# Nanobody variants against a GNAT family N-acetyltransferase

The target is a GNAT family N-acetyltransferase from Bacillota.

Target sequence: MVTISFKADENRSIALDENIEIGECTYQVSDGIWVINHTFVEPEYGGQGIAKQLVDNIIWQAREANTKVSATCSYAINLFNKTDDYNDVLIDD

Starting nanobody, numbered sequentially: QLQLVESGGGLVQAGGSMRLSCAASRNLIILEMGWHRQAPGKQRELVAKILFENTDYADSVKGRFTISRDNTKNTVYLQMNSLKVEDTAVYYCAATLKTSPKTYWGQGTQVTVSS

Predicted complex (target, then binder):
Amino acid sequence: MVTISFKADENRSIALDENIEIGECTYQVSDGIWVINHTFVEPEYGGQGIAKQLVDNIIWQAREANTKVSATCSYAINLFNKTDDYNDVLIDD
Amino acid sequence: QLQLVESGGGLVQAGGSMRLSCAASRNLIILEMGWHRQAPGKQRELVAKILFENTDYADSVKGRFTISRDNTKNTVYLQMNSLKVEDTAVYYCAATLKTSPKTYWGQGTQVTVSS
Repeated sequence: MVTISFKADENRSIALDENIEIGECTYQVSDGIWVINHTFVEPEYGGQGIAKQLVDNIIWQAREANTKVSATCSYAINLFNKTDDYNDVLIDD
Repeated sequence: QLQLVESGGGLVQAGGSMRLSCAASRNLIILEMGWHRQAPGKQRELVAKILFENTDYADSVKGRFTISRDNTKNTVYLQMNSLKVEDTAVYYCAATLKTSPKTYWGQGTQVTVSS
């Protein structure tokens, strides 16, 4: 069973299969916003929605911290663009 | 405020090639990017646009121009091949954000195609 954990001191969420890390999503703090810059899931775990869960964990943490989010990695950019579900936390101009 | 900065324009011989670039100044979620152009005495017209993997081109440039995008750099490119005198125009970068219906425009870069 895959679980998602947040590593606040490392600016990342991780996906664990039991005790084995099989995916991550990282961000960099820039000018007070969280910029998601890397999303990875081991290929054998692909197609199971784990990448979305990794990003959603960071979104939940950002909402709790009252912090805006942007992205430079292709997965997160595409995810944010295909739905309005994140618009409340996406940084605006 | 978001700024779009075009580069790569200039003077080129007919039949030649030129590559335009446009970079966004901030890390915003940009939905669509594209290129428009305005020739002297004419209205600004769409040249090419890109949304995700979907591209759209004006009929006059199909097969000669290619739009591409690097989302990680918020940068859009226009590769222009087989240039014609009729391609002479100011080329403007355009972008729309996920969070706003507003269209952002660059200052434009002159492309001049000489015979």

All structures and binding changes here are computed from modelled interfaces rather than measured.

## Step 1: L28I

Binder L28, in CDR1, rests against target I91, D92 and D93. Should L28I bind worse than the parent, meaning the best design so far (here, the starting nanobody)?

Prediction: Yes, far worse. No reliable pose emerges. Isoleucine is also hydrophobic, so its branching next to the backbone may be the problem.

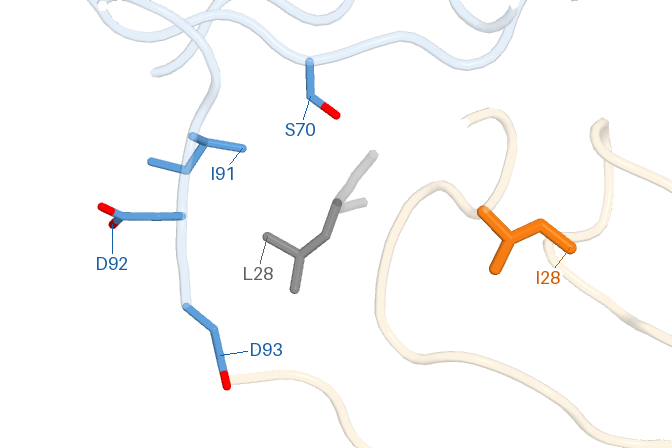
L28I laid onto the parent's pose, with the old side chain gray, the new one orange, and target S70, I91, D92 and D93 blue. Throughout, dashed lines are the polar contacts of just the one model drawn; the text counts only contacts that most of the models share.

## Step 2: L97F

Binder L97, in CDR3, only grazes target D93. What is the verdict on L97F: tighter, looser or the same?

Prediction: Looser. The binder's placement becomes uncertain, perhaps because an aromatic ring is too bulky here.

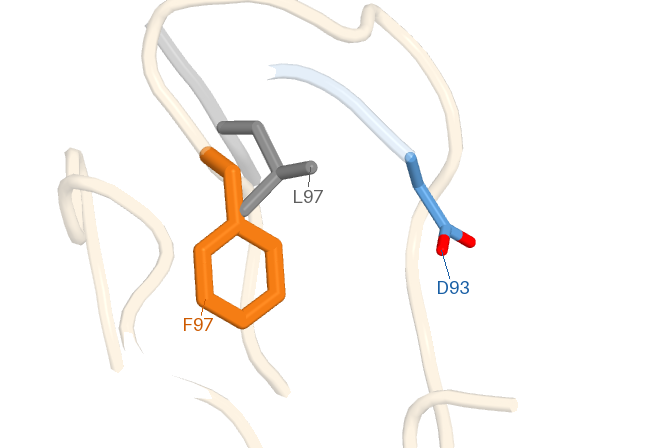
L97F beside target D93.

## Step 3: I29P+F52P

Binder I29 (CDR1) sits against target S70, A71, F80 and L90, and binder F52 (CDR2) against target N81. Does I29P+F52P give the target a stronger partner than the parent?

Prediction: No, a far weaker one. The model settles on no clear arrangement. Proline could distort either loop and reduce its packing, but the two effects cannot be separated.

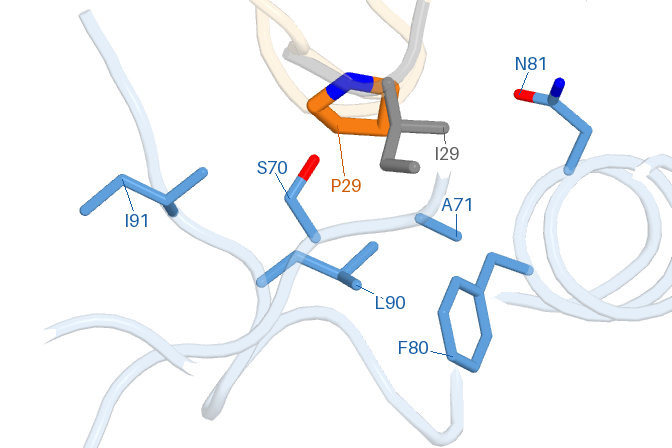
I29P overlaid on the parent's pose, near target S70, A71, F80 and L90.

## Step 4: K98I

Binder K98, in CDR3, forms a salt bridge with target D84, touches N81 and hydrogen-bonds to the backbone of N81 and T83. Is a colleague justified in expecting K98I to bind more poorly?

Prediction: Yes, much more poorly. No dependable pose remains. Isoleucine's side chain offers neither charge nor hydrogen bonds, which probably explains the loss.

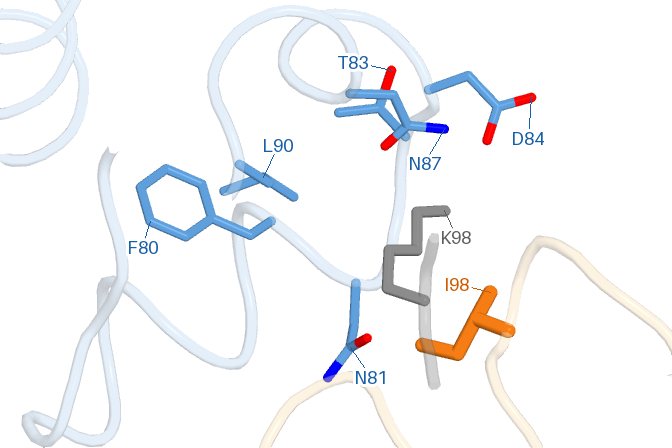
K98I overlaid on the parent's pose, near target N81, T83 and D84.

## Step 5: L28T

The parent retains L28 against target I91, D92 and D93. Is L28T deleterious to binding?

Prediction: Yes, severely. The complex cannot be modelled with confidence. Threonine is smaller and more polar than leucine, and branches early like isoleucine, again suggesting that leucine's shape matters.

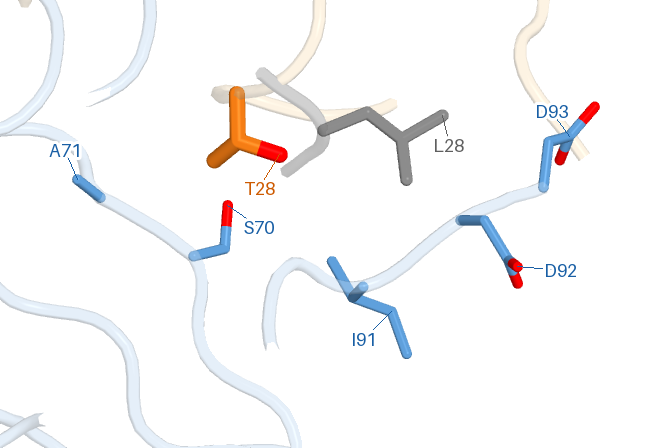
L28T overlaid on the parent's pose, near target I91, D92 and D93.

## Step 6: L97V+T99K

In the binder's CDR3, L97 skims target D93 and T99 leans on target L90. How does L97V+T99K affect recognition?

Prediction: Recognition improves, and this variant becomes the parent. V97 makes no lasting contact. K99 lies against target N87, L90 and D92, hydrogen-bonds to the backbone of N87 and L90, and forms a salt bridge with D92. CDR1 gains contacts with target S30, V35 and S70, while binder F52, N71 and T72 lose packing. Lysine's reach and charge plausibly suit this acidic stretch, though neither edit is tested alone.

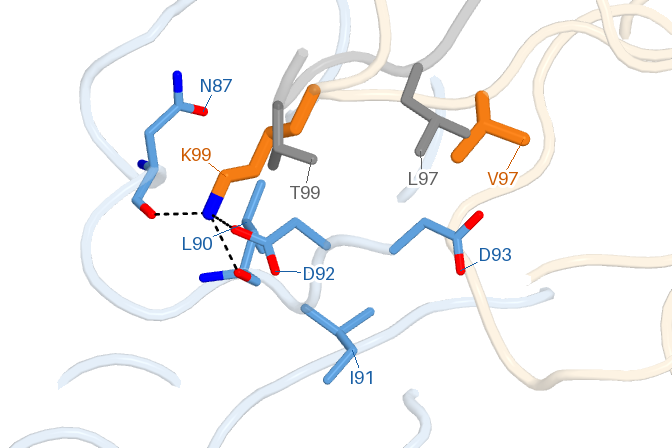
L97V+T99K with target N87, L90, D92 and D93.

## Step 7: R26Y+K99Q

Binder R26, in CDR1, forms a salt bridge with target D93. Binder K99 forms one with target D92 and also holds N87 and L90. Should R26Y+K99Q bind worse than the parent?

Prediction: Yes, far worse. No convincing pose appears. Both edits remove a positive charge facing an aspartate, a likely cause, although each one's share is unknown.

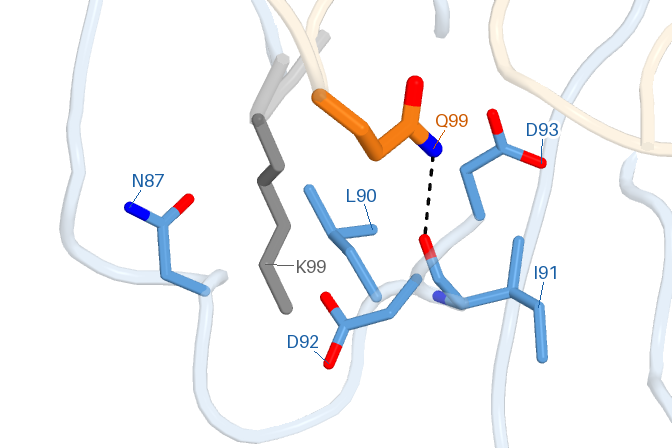
K99Q with target N87, L90, D92 and D93.

## Step 8: N27T+L28N

Binder N27 hydrogen-bonds to target S30 and touches V35, while binder L28 meets target I91 and D93. Both CDR1 residues make backbone hydrogen bonds to target S70. Is binding with N27T+L28N tighter, looser or the same?

Prediction: Much looser. The binder has no clear placement. Losing leucine could be enough, given steps 1 and 5, but N27T may contribute.

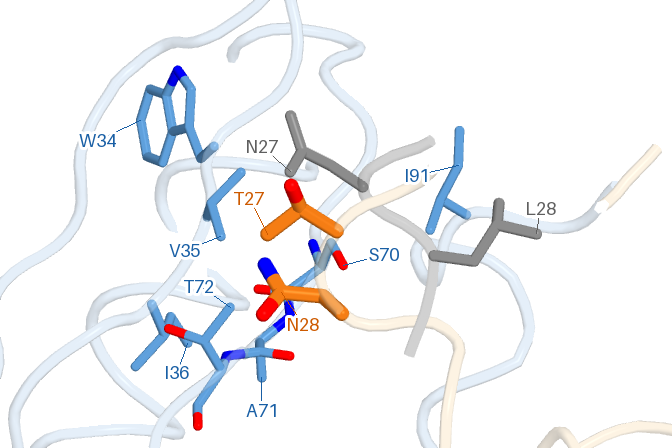
N27T+L28N overlaid on the parent's pose, near target V35, S70 and I91.

## Step 9: L28K+K98F

Binder L28 contacts target S70, I91 and D93. In this parent, K98 pairs with target D84, touches L90 and bonds to the backbone of F80 and T83. Does L28K+K98F make a stronger partner?

Prediction: No, a much weaker one. The pose shifts: K28 forms a salt bridge with target D92, and F98 lies against target I77, F80, N81 and L90. The bridges to target D84 and D93 disappear, and the new contacts apparently cannot compensate.

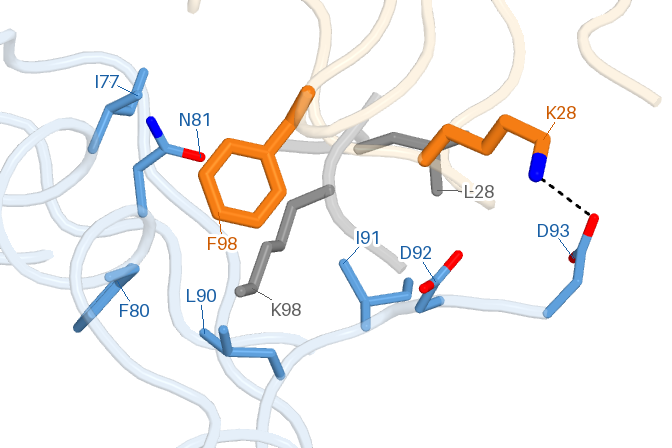
L28K+K98F with target I77, F80, N81, L90 and D92.

## Step 10: F52L

Binder F52 now lies against target S74, I77 and N78, on a helix. A colleague expects F52L to bind more poorly. Does the model agree?

Prediction: No, it binds more strongly, and F52L is carried forward. L52 touches the same residues, while binder I29 loses contact with target I77. The contacts do not explain the gain; a smaller hydrophobic side chain may simply fit better.

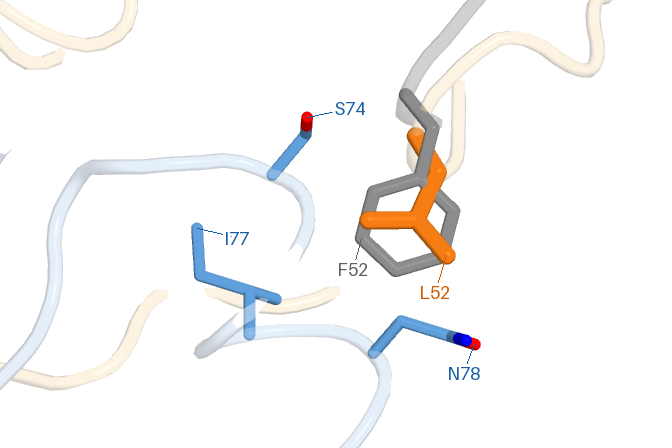
F52L with target S74, I77 and N78.

## Step 11: L51P

Binder L51, in CDR2, just brushes target N81. Is L51P deleterious to binding?

Prediction: Yes, deleterious. P51 has no stable contact, and neighbouring L52 loses target S74, although binder I29 regains target I77. Proline may bend the loop that positions L52.

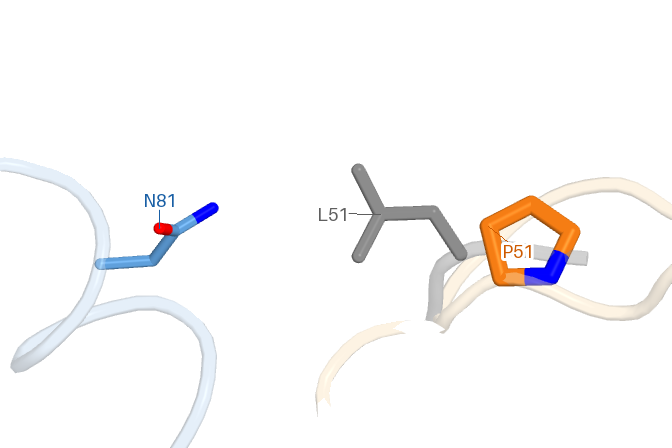
L51P beside target N81.

## Step 12: N27F

Binder N27 hydrogen-bonds to target S30, touches V35 and makes a backbone bond to S70. What does N27F do to recognition?

Prediction: Recognition suffers. F27 keeps the backbone bond and rests on target S30, V35 and T72, but the hydrogen bond to S30 is gone. This site seems to prefer a small polar group to extra packing.

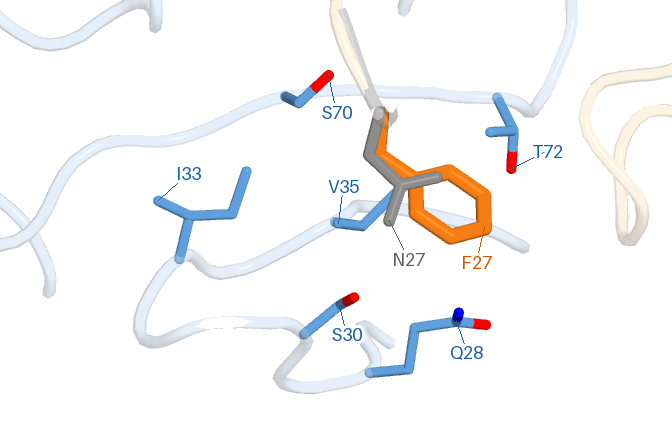
N27F with target S30, V35, S70 and T72.

## Step 13: L51H+K98Q

Binder L51 lightly touches target N81, while binder K98 engages target F80, T83, D84 and L90. Should L51H+K98Q bind worse than the parent?

Prediction: Yes, worse. H51 makes no persistent contact. Q98 hydrogen-bonds to target N81 and the I77 backbone and sits against F80 and N81. The missing salt bridge to target D84 is a plausible cause, but L51H may also matter.

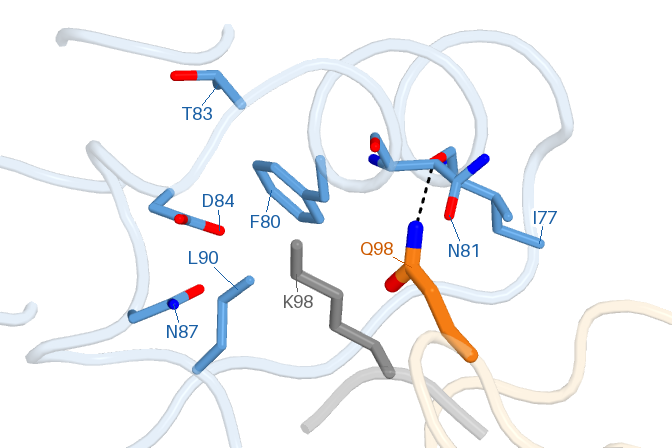
K98Q with target I77, F80, N81 and D84.

## Step 14: L52Q

Binder L52 covers target S74, I77 and N78. What is the verdict on L52Q: tighter, looser or the same?

Prediction: Looser. Q52 hardly reaches those residues, suggesting that a polar amide settles less well than leucine beside hydrophobic target I77.

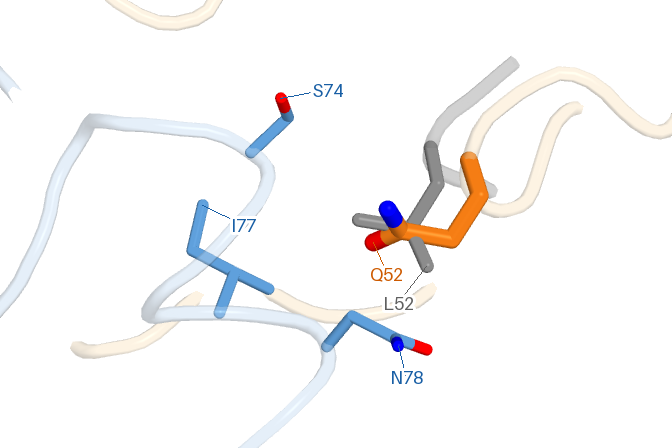
L52Q with target S74, I77 and N78.

## Step 15: K98T

Binder K98 still pairs with target D84, bonds to the F80 and T83 backbone and touches L90. Does K98T give the target a stronger partner?

Prediction: No, a far weaker one. No trustworthy pose is found. Threonine is polar but short and uncharged, so it probably cannot replace lysine's interactions.

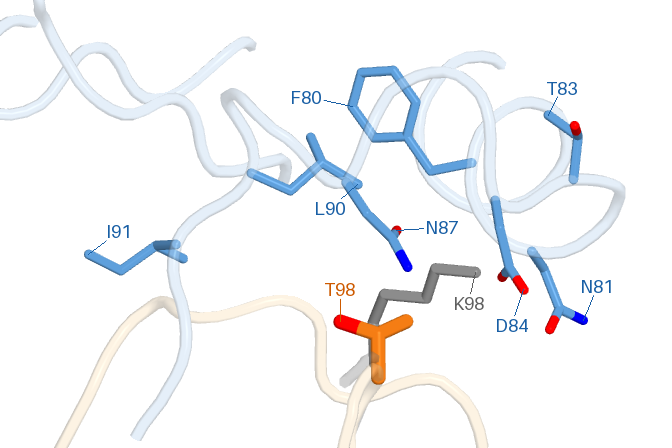
K98T overlaid on the parent's pose, near target F80, T83, D84 and L90.

## Step 16: P101G

Binder P101, in CDR3, has no consistent contact with the target. Should P101G bind more poorly, as a colleague suspects?

Prediction: No, it binds more strongly, and the edit is kept. G101 also lacks steady contact. Binder I29 gains packing against target A71 and F80, and binder R26 trades its salt bridge with target D93 for a hydrogen bond to the D92 backbone. Binder L2 and N27 lose hydrogen bonds to target D93 and S30, respectively. Glycine may let the loop relax, but these mixed changes give no clear explanation.

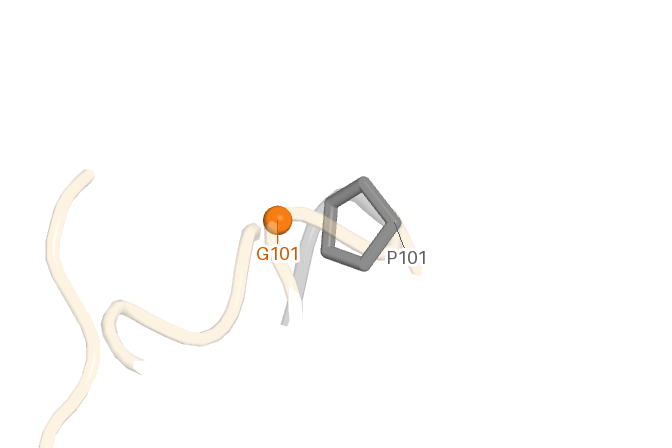
P101G, with no target residue close enough to draw.

## What this target wants

The best design carries L97V+T99K, F52L and P101G, and is predicted to bind far better than the start, with a confidently modelled interface.

Final sequence: QLQLVESGGGLVQAGGSMRLSCAASRNLIILEMGWHRQAPGKQRELVAKILLENTDYADSVKGRFTISRDNTKNTVYLQMNSLKVEDTAVYYCAATVKKSGKTYWGQGTQVTVSS

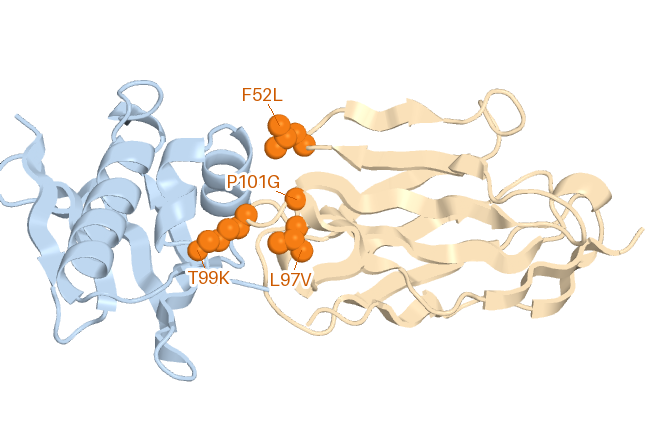
The final complex, with the target pale blue, the binder pale orange, and the side chains changed by F52L+L97V+T99K+P101G as orange spheres.

The predictions favor long, positive side chains in CDR3: binder K98 facing target D84 and binder K99 facing target D92, both also bonding to the target's backbone. The evidence is firmest for K98, which is edited alone.

In CDR1, they favor leucine at 28, against target I91 and D93, and small, polar asparagine at 27. Hydrophobic I29, against target F80 and L90, and positive R26, beside target D92 and D93, also look worth keeping, though both are changed only alongside other edits.

Elsewhere in the binder, they favor medium-sized, hydrophobic leucine at 52, which finally rests on target N78, N81 and K82, and flexible glycine at 101. They disfavor early branching at 28, aromatic bulk at 27 or 97, proline at 51, a polar amide at 52 and loss of charge at 98.